# A Nanobody Against the Helical Face of an OmpR/PhoB-Type Domain

Asp7 is the residue to notice first on this target. It puts an acidic side chain on a helix whose nearby contact residues, Leu6, Leu9 and Met13, are greasy, with Gln10 adding a polar spot. Around that helix lie Lys50 and Leu51 from a second helix, and loop residues including Met1, Leu16, Leu60, Ile73 and Pro74. The target is an OmpR/PhoB-type domain from Chloroflexota, a family best known for binding DNA.

The binder is a nanobody, numbered sequentially along the chain shown. The changes fall in its three binding loops: CDR1 (around residues 29 to 35), CDR2 (50 to 59) and CDR3 (97 to 102). Structures and binding outcomes alike are computed from modelled complexes, not measured.

Target sequence: MNINELDLLQSLMQQLGAVIAYSRLKQKAWGDTVVTDAAVHMAIRRLHKKLNCSNRKVRLIRDHRGIGYSLSIP

Starting nanobody sequence: QVQLVETGGGLVQPGGSLRLSCTASGFDADSPIVTWYRQAPGKQRELVAVILIYPQMKNYTDSVRGRFTISRDNTKNMVYLQMNSLKPEDTAVYYCNVAPHTSWGQGTQVTVSS

Folding the sequences together gives this model.
């Protein structure tokens, strides 16, 4: 797991089940580096695959289109 | 189907400690997230603690931070909630849950006498 993916995961874990805006995720994982929404989406996709490397078919990270991402808590 | 069994509850004095255990029969090697919830009489069920199994990350609701510790053993078939410095407001039935499970277990009663 790379450092950007770990920073994203840590952000999602800090606000359990809350929707974290794309801008906040960009700031947390890339700091002052300007990145696109596409960069965030790609990093989240890679992170999600690593979280679901077992035989599970549940989406643990939910996309709230136009807003941000949340960690799906039971 | 996943079956959840919570154990370790009991009656303790304020300042006391308890360790709760969660056993899941669905072999939660496939469940990256385990949570503890609690429900006091007349209140809604509230989140207490969460553990992400890999990479291991933990978080807690503010009222228990520093007092409760969620953990999982290396066999990945047991999850614990160590509760220290217990207060009367911690009195509740405690439940564990695993994603993407939709059923709840019976829970375990924790009573902290005032």
């Amino acid at each position: 797991m790379n450092i950007n993916e770990l920073d994203l995961l840590q952000s999602l874990m800090q606000q359990l089940g809350a929707v974290i805006a794309y801008s906040r995720l960009k700031q947390k994982a890339w700091g002052d580096t300007v990145v696109t929404d596409a960069a965030v989406h790609m990093a989240i996709r890679r992170l999600h695959k690593k979280l679901n490397c077992s035989n599970r078919k549940v989406r643990l990270i939910r996309d709230h289109r136009g807003i941000g991402y949340s960690l799906s808590i039971p | 189907q996943v079956q959840l069994v919570e154990t370790g509850g009991g009656l303790v004095q304020p300042g006391g400690s308890l360790r709760l255990s969660c056993t899941a029969s669905g072999f939660d090697a496939d469940s990256p997230i385990v949570t503890w919830y609690r429900q006091a009489p007349g209140k809604q069920r509230e989140l207490v603690a969460v553990i992400l199994i890999y990479p291991q990350m933990k978080n807690y609701t503010d009222s228990v931070r520093g007092r409760f510790t969620i953990s999982r053993d290396n066999t990945k078939n047991m999850v614990y909630l160590q509760m220290n410095s217990l207060k009367p407001e911690d009195t509740a039935v405690y439940y564990c849950n695993v994603a993407p499970h939709t059923s709840w277990g019976q829970g375990t009663q924790v009573t902290v006498s005032s």

The starting design had no settled placement on the target, so its contacts could not be read.

## Trial 1: Asp30 to Leu, Met57 to Trp, Asn97 to Thr

These changes put one substitution in each loop: a greasy residue for an acid in CDR1, a large aromatic in CDR2 and a smaller polar residue in CDR3. The old contacts were unknown. It was a variant whose predicted binding was weaker than that of the parent sequence, which therefore stood. The new model was no more settled, so the contacts offer no explanation.

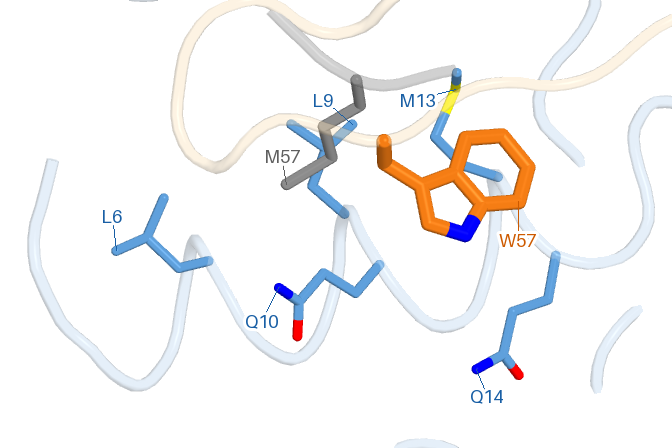
Binder change Met57 to Trp, old side chain gray and new one orange, with target residues Leu6, Leu9, Gln10, Met13 and Gln14 in blue. These views use one predicted model apiece and draw its polar contacts as dashes; only those that persist from model to model count as bonds in the text.

## Trial 2: Pro32 to Tyr, Tyr54 to Lys

Here CDR1 gained an aromatic ring at 32, while CDR2 exchanged one for a positive charge at 54. Neither old residue had a readable contact. The variant's engagement with the target likely faded, and the parent sequence was kept. With the placement still unsettled, the loss cannot be assigned to either change.

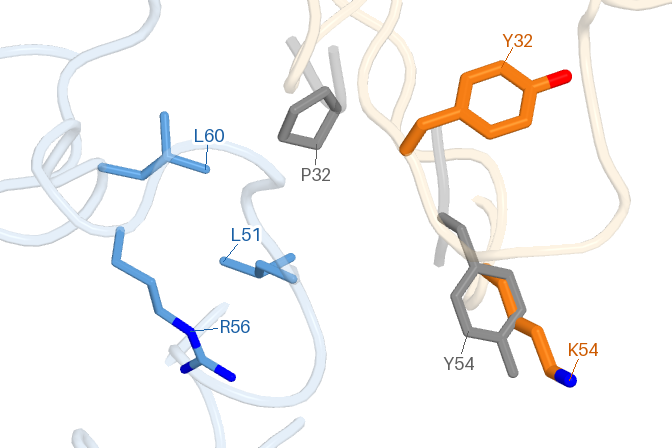
Binder changes Pro32 to Tyr and Tyr54 to Lys, near target residues Leu51, Arg56 and Leu60.

## Trial 3: Pro32 to Ile, Pro55 to Arg, Met57 to Val

Two prolines and a methionine were replaced, one in CDR1 and two in CDR2, again without known contacts for the old residues. With these changes introduced, the prediction was tighter binding, and all three were carried into the parent sequence.

The placement now became clear. Ile32 sat against the target's Met1, Lys50 and Leu51, and Val57 against Gln10. Arg55 lay along Leu6, formed a salt bridge with Asp7 and hydrogen-bonded to Gln10. The paired opposite charges probably helped, though the three changes were not tested apart.

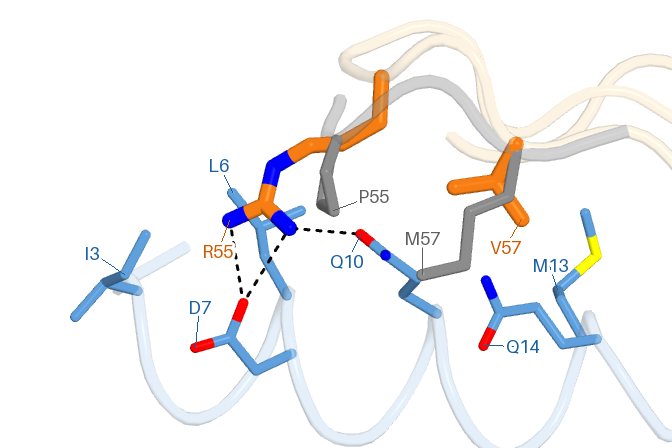
Binder changes Pro55 to Arg and Met57 to Val, the old binder laid onto the new pose, with target residues Ile3, Leu6, Asp7, Gln10, Met13 and Gln14.

## Trial 4: Ile33 to Phe, Ala99 to His, Thr102 to Asp

In the parent sequence, CDR1 residue Ile33 rested on the target's Ile73. In CDR3, Ala99 only grazed Leu60 and Thr102 had no lasting contact. Modelled in complex with the target, the variant was seemingly a stronger binder, and all three changes were kept.

Phe33 reached Leu9, Met13, Leu51, Leu71 and Ile73, His99 met Ile73, and Asp102 lightly touched Arg56. Pro100, itself unchanged, gained contact with Cys53. The larger greasy surface at 33 is a plausible contributor, but the changes came together.

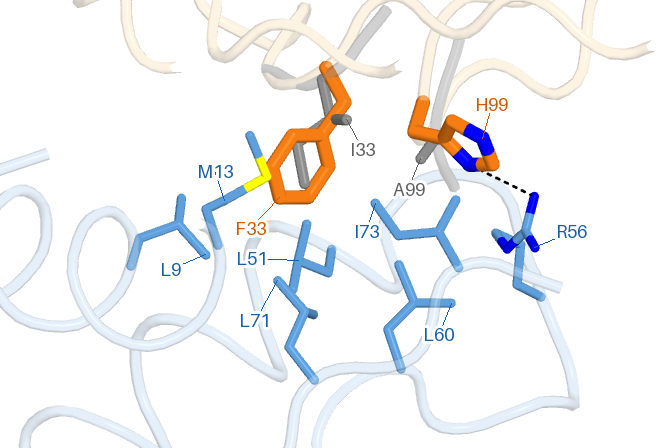
Binder changes Ile33 to Phe and Ala99 to His, with target residues Leu9, Met13, Leu51, Arg56, Leu60, Leu71 and Ile73.

## Trial 5: Arg55 to Leu, Val57 to Gln, His101 to Leu

Arg55 held the salt bridge to Asp7, the hydrogen bond to Gln10 and the contact with Leu6. Its CDR2 neighbour Val57 covered Gln10 and Met13, while His101 in CDR3 brushed Ser54. The predicted change in binding was a large decrease, so the parent sequence remained. The variant's placement was lost. Leucine cannot replace arginine's charge opposite Asp7, which may be part of the reason, although three changes were made at once.

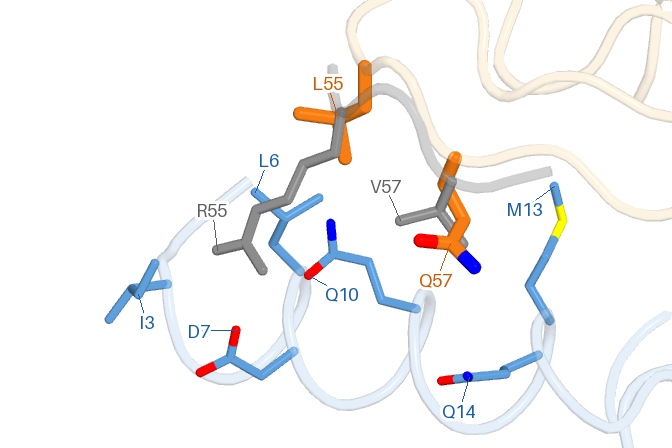
Binder changes Arg55 to Leu and Val57 to Gln, with target residues Ile3, Leu6, Asp7, Gln10, Met13 and Gln14.

## Trial 6: Asp30 to Tyr, Ile32 to Trp, Pro100 to Gln

Asp30 had no steady contact. Ile32 lay against Met1, Lys50 and Leu51, and Pro100 against Leu51 and Cys53, with its backbone hydrogen-bonded to Ser54. The predicted outcome for engagement of the target was a loss, and none of the changes was kept.

Trp32 added Leu9 to its contacts. Gln100's side chain hydrogen-bonded to the backbone of Lys50, while its own backbone bond to Ser54 survived. Tyr30 touched nothing steadily, and framework residue Leu47 came away from Ile73. The new contacts do not explain the result; the bulk of tryptophan may have disturbed the fit.

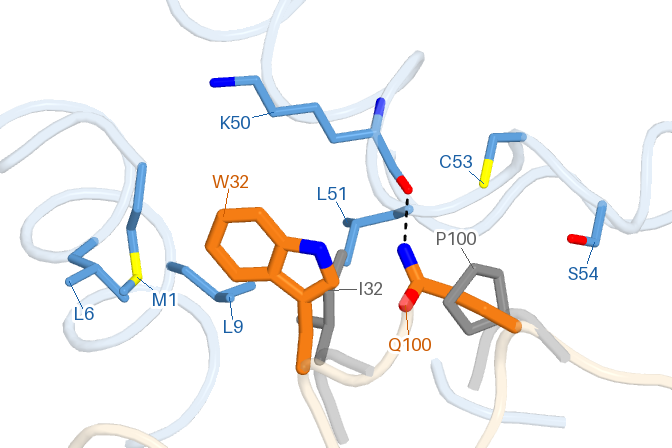
Binder changes Ile32 to Trp and Pro100 to Gln, with target residues Met1, Leu6, Leu9, Lys50, Leu51, Cys53 and Ser54.

## Trial 7: Ala29 to Lys, Phe33 to Leu

Both changes were in CDR1. Ala29 had no steady contact; Phe33 covered Leu9, Met13, Leu51, Leu71 and Ile73. This variant's predicted binding was stronger than that of the parent sequence, and both changes were carried forward.

Leu33 kept only Met13 and Leu51, while Lys29 still made no steady contact. Elsewhere, Thr35 gained Ile73 and His99 gained Leu60. The smaller side chain may have let neighbouring residues sit closer, though lysine's part is unresolved.

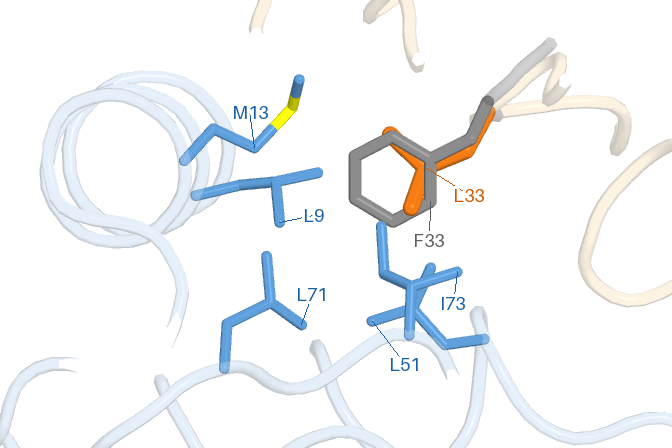
Binder change Phe33 to Leu, with target residues Leu9, Met13, Leu51, Leu71 and Ile73.

## Trial 8: Leu33 to Met, Val50 to Tyr

Leu33 in CDR1 rested on Met13 and Leu51; Val50, at the start of CDR2, rested on Met13 and Ile73. The variant's engagement with the target likely faded badly, leaving the parent sequence in place. No reliable placement remained. Tyrosine's extra size at 50 may have been hard to accommodate, but methionine was changed in alongside it.

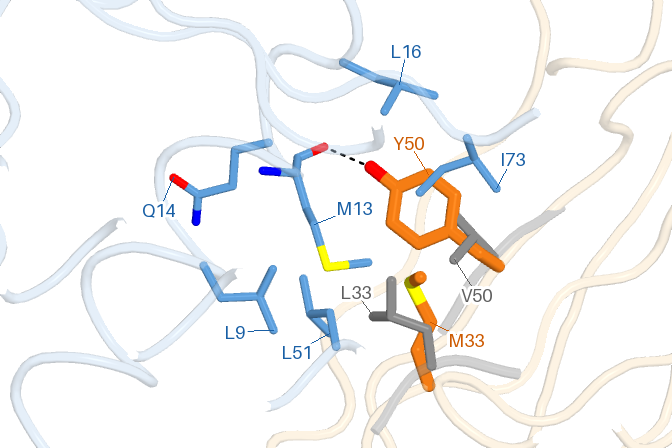
Binder changes Leu33 to Met and Val50 to Tyr, with target residues Leu9, Met13, Gln14, Leu16, Leu51 and Ile73.

## Trial 9: Thr35 to Asp, Tyr54 to Leu

Thr35, at the end of CDR1, sat against Ile73, and Tyr54 in CDR2 against Leu6. With these changes introduced, the prediction was steady binding, about level with the parent sequence, which was retained. Leu54 still covered Leu6, while Asp35 only grazed Ile73. One greasy side chain replacing another on Leu6 probably preserved that contact.

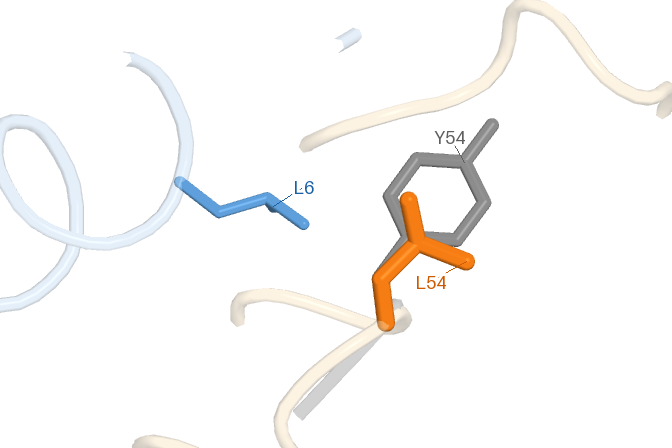
Binder change Tyr54 to Leu, with target residue Leu6.

## Trial 10: Arg55 to Gly, Asn59 to Leu, Pro100 to Thr

Arg55 held Leu6, Asp7 and Gln10. Also in CDR2, Asn59 hydrogen-bonded through its side chain to the backbone of Met13 and lay on Leu16. Pro100 in CDR3 covered Leu51, Asn52 and Cys53. Modelled with the target, the variant was seemingly a much weaker binder, and the parent sequence stood. Its placement was no longer dependable. Glycine has no side chain to offer Asp7, and leucine cannot make asparagine's hydrogen bond; either loss could have contributed.

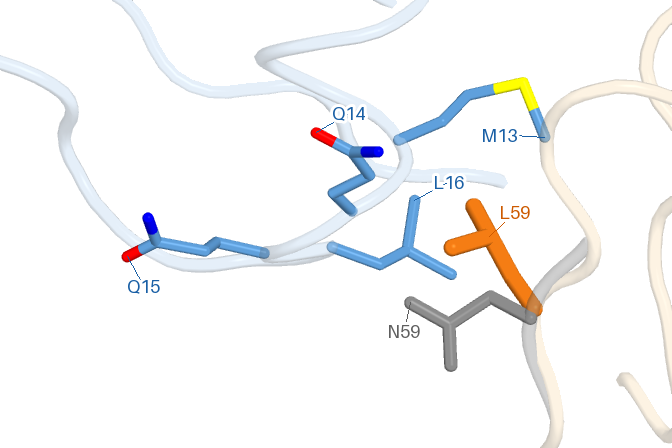
Binder change Asn59 to Leu, the variant laid onto the earlier design's pose, with target residues Met13, Gln14, Gln15 and Leu16.

## Trial 11: Leu33 to His, Tyr54 to His

Leu33 touched Met13 and Leu51, and Tyr54 touched Leu6. The predicted change in binding was a large decrease, so neither histidine was kept.

His33 moved to Ile73, and His54 scarcely met Leu6. Thr35 lost Ile73 and Pro100 lost Leu51, although His99 gained Leu51, including a hydrogen bond to its backbone. Polar histidine probably suits these greasy contacts less well, but the pair was tested together.

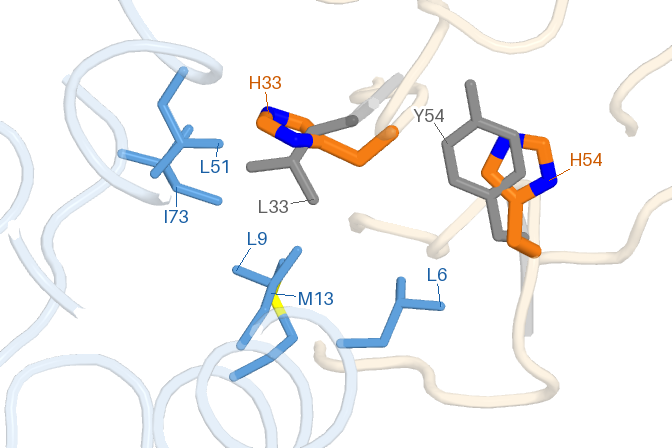
Binder changes Leu33 to His and Tyr54 to His, with target residues Leu6, Leu9, Met13, Leu51 and Ile73.

## Trial 12: Arg55 to Met, Asn59 to Val, Pro100 to Leu

The same three positions as in trial 10 all received greasy residues. The old ones supplied the charge pairing with Asp7, the hydrogen bond to Met13's backbone, and cover over Leu51, Asn52 and Cys53. The predicted outcome for engagement of the target was a severe loss, and the parent sequence was unchanged. No settled placement survived. Methionine and valine cannot replace the lost polar interactions, a likely but unisolated cause.

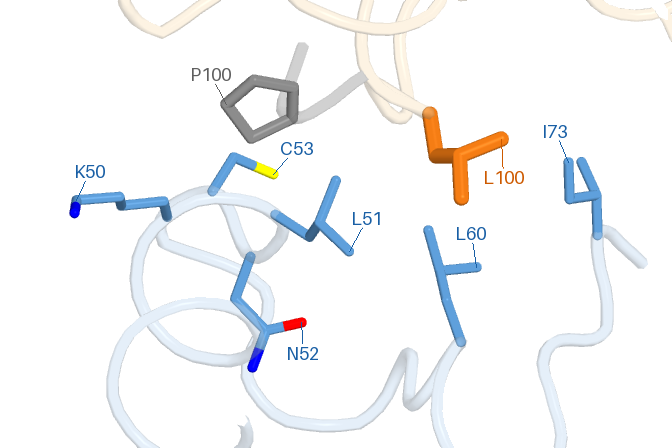
Binder change Pro100 to Leu, the variant laid onto the earlier design's pose, with target residues Lys50, Leu51, Asn52, Cys53, Leu60 and Ile73.

## Trial 13: Val50 to Gly, Pro100 to Trp

Val50 covered Met13 and Ile73, while Pro100 covered Leu51, Asn52 and Cys53. This variant's predicted binding was far weaker than that of the parent sequence, which was kept.

Gly50 only skimmed Met13; Trp100 met Leu51 and Leu60. Ile32 lost Lys50, Leu33 lost Leu51 and Tyr54 lost Leu6. Removing valine's greasy side chain probably cost contact, while tryptophan's bulk may have shifted the binder.

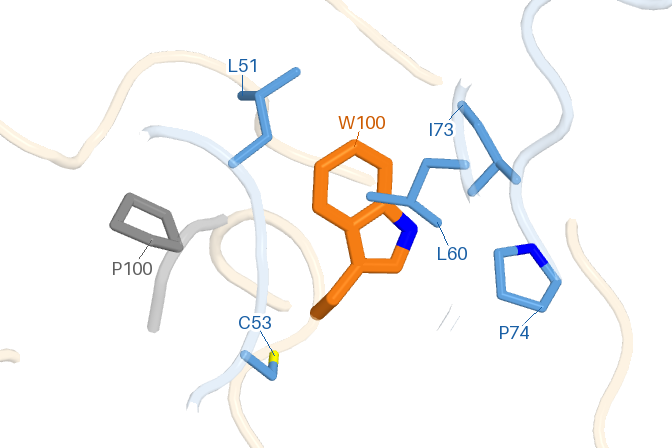
Binder change Pro100 to Trp, the old binder laid onto the new pose, with target residues Leu51, Cys53, Leu60, Ile73 and Pro74.

## Trial 14: Leu52 to Asn, Arg55 to Ser

Both residues sat in CDR2. Leu52 spanned Leu6, Leu9, Gln10 and Met13, and Arg55 engaged Leu6, Asp7 and Gln10. The variant's engagement with the target likely faded sharply, and the parent sequence stood. Asn52 kept only Met13, and Ser55 barely reached Gln10. The pair gave up both greasy cover and a positive charge, which plausibly explains the loss without dividing it between them.

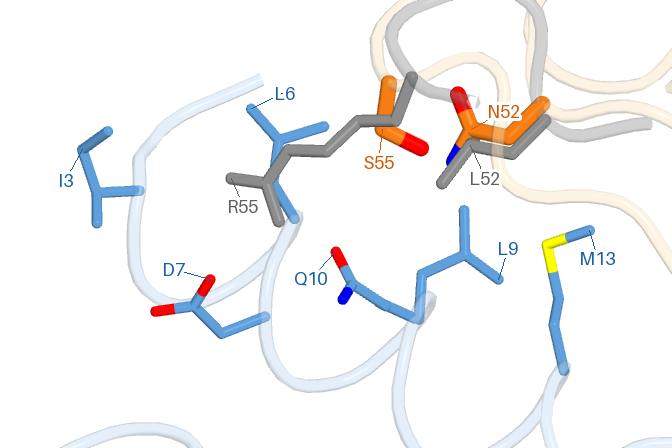
Binder changes Leu52 to Asn and Arg55 to Ser, with target residues Ile3, Leu6, Asp7, Leu9, Gln10 and Met13.

## Trial 15: Val57 to Tyr, Asp102 to Gly

Val57 in CDR2 lay on Gln10 and Met13; Asp102 in CDR3 lightly touched Asn55. With these changes introduced, the prediction was much looser binding, and neither was adopted. Tyr57 actually added Gln14 to the old contacts, whereas Gly102 touched nothing steadily and Pro100 lost Cys53. These modest shifts do not explain so large a drop.

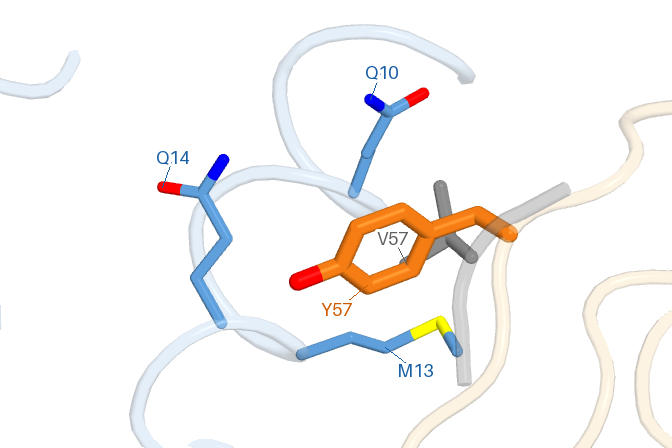
Binder change Val57 to Tyr, with target residues Gln10, Met13 and Gln14.

## Trial 16: Ile32 to Arg, Pro100 to Gly

Ile32 covered Met1, Lys50 and Leu51, and Pro100 covered Leu51, Asn52 and Cys53. Modelled with the target, the variant was seemingly a far weaker binder, so the parent sequence remained. Arg32 kept only Met1, and Gly100 had no steady contact. Tyr54 also left Leu6, and His99 left Leu60. A positive charge at 32 probably sat poorly near Lys50, but the glycine change came with it.

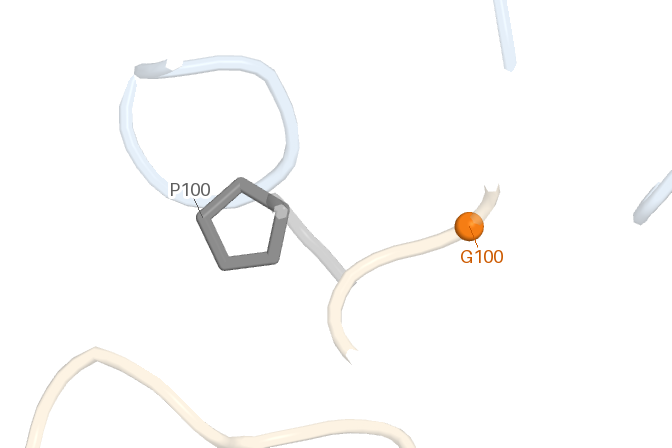
Binder change Pro100 to Gly, the old binder laid onto the new pose, with no target residue close enough to be drawn.

## Trial 17: Arg55 to Asn, Asn59 to Ser, Pro100 to Tyr

Arg55 again started with Leu6, Asp7 and Gln10, Asn59 with Met13's backbone and Leu16, and Pro100 with Leu51, Asn52 and Cys53. The predicted change in binding was a decrease, and the parent sequence was retained.

Ser59 preserved both of asparagine's contacts. Asn55, however, barely met Leu6, and Tyr100 moved to Arg56. Asp30 gained Cys53 and His99 gained Leu51, with a hydrogen bond to its backbone, while Thr35 lost Ile73 and Leu52 lost Gln10. Losing the charge opposite Asp7 is one likely factor.

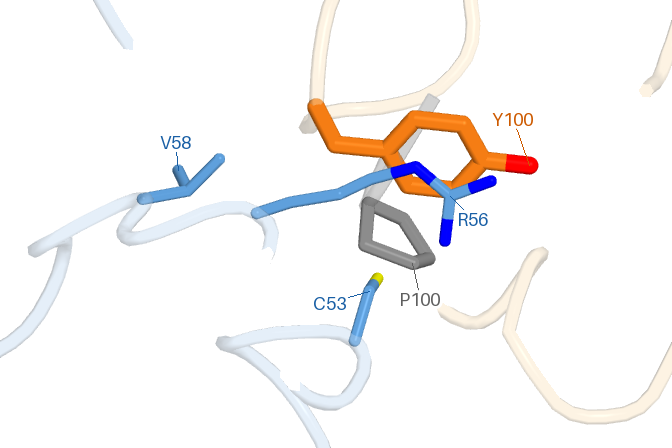
Binder change Pro100 to Tyr, the old binder laid onto the new pose, with target residues Cys53, Arg56 and Val58.

## Trial 18: Ile51 to Thr, Arg55 to Gly

Ile51 only grazed Met13, while Arg55, in the same loop, made its full set of contacts with Leu6, Asp7 and Gln10. The predicted outcome for engagement of the target was a loss, and neither change was kept. Thr51 grazed Met13 just as before, but Gly55 had no steady contact. Ile32 lost Met1 and Tyr54 lost Leu6. The missing arginine is the likelier cause, though not a proven one.

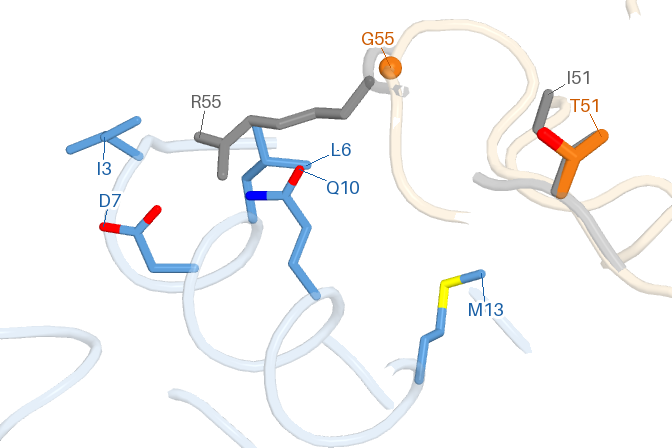
Binder changes Ile51 to Thr and Arg55 to Gly, with target residues Ile3, Leu6, Asp7, Gln10 and Met13.

## Trial 19: Ser31 to Leu, Tyr54 to Arg

Ser31 in CDR1 had no steady contact, and Tyr54 in CDR2 rested on Leu6. This variant's predicted binding was stronger than that of the parent sequence, and both changes were carried forward. Arg54 still lay on Leu6, Leu31 made no steady contact, and Pro100 lost Cys53. The contacts do not account for the gain, nor show which change mattered.

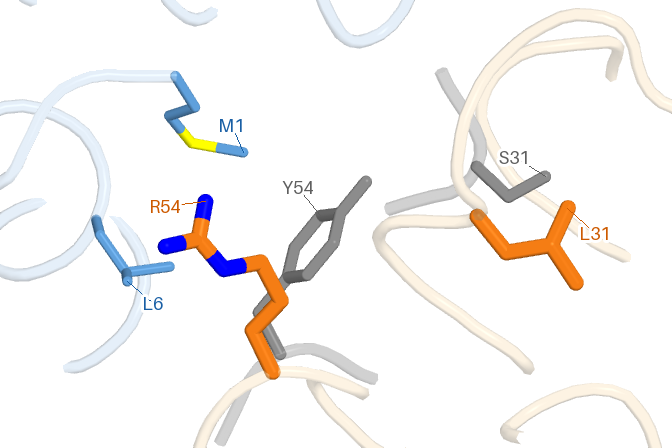
Binder changes Ser31 to Leu and Tyr54 to Arg, with target residues Met1 and Leu6.

## The final design

The trial 19 variant was the best overall, with predicted binding far stronger than that of the starting design and a confidently modelled interface.

Final nanobody sequence: QVQLVETGGGLVQPGGSLRLSCTASGFDKDLILVTWYRQAPGKQRELVAVILIRRQVKNYTDSVRGRFTISRDNTKNMVYLQMNSLKPEDTAVYYCNVHPHDSWGQGTQVTVSS

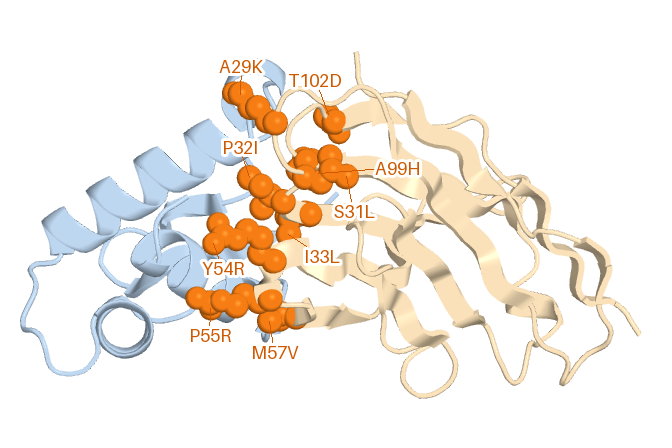
The whole final complex, target pale blue and binder pale orange, with side chains that differ from the start shown as orange spheres.

## What this target wants from a binder

The predictions favor a greasy surface with a few well-placed polar contacts. In CDR2, Arg55 is the clearest feature: it pairs with Asp7, bonds to Gln10 and lies on Leu6. Leucine, methionine, glycine, serine and asparagine there all appeared in weaker variants, though always with other changes.

Around it, modest greasy side chains are favored: Ile32 on Met1, Lys50 and Leu51; Leu33 on Met13 and Leu51; Val50 on Met13 and Ile73; Leu52 on Leu6, Leu9 and Gln10; and Val57 on Gln10 and Met13. Very large, polar or missing side chains at these positions are best avoided, with one qualification: Phe33 came in with a gain before leucine replaced it in another. Position 54 needs to cover Leu6. Leucine and arginine both did so, while histidine nearly lost it.

Asn59 offers a side-chain hydrogen bond to Met13's backbone. Serine kept that bond, but leucine and valine cannot form it. Pro100 on Leu51 is worth keeping, since all six replacements came in weaker combinations, none tested alone. His99 on Leu60 and Thr35 on Ile73 add edge contacts, and framework Tyr37, never varied, hydrogen-bonds to Pro74's backbone. The value of Lys29 and Leu31, which touch nothing steadily, remains open; testing them singly would be informative.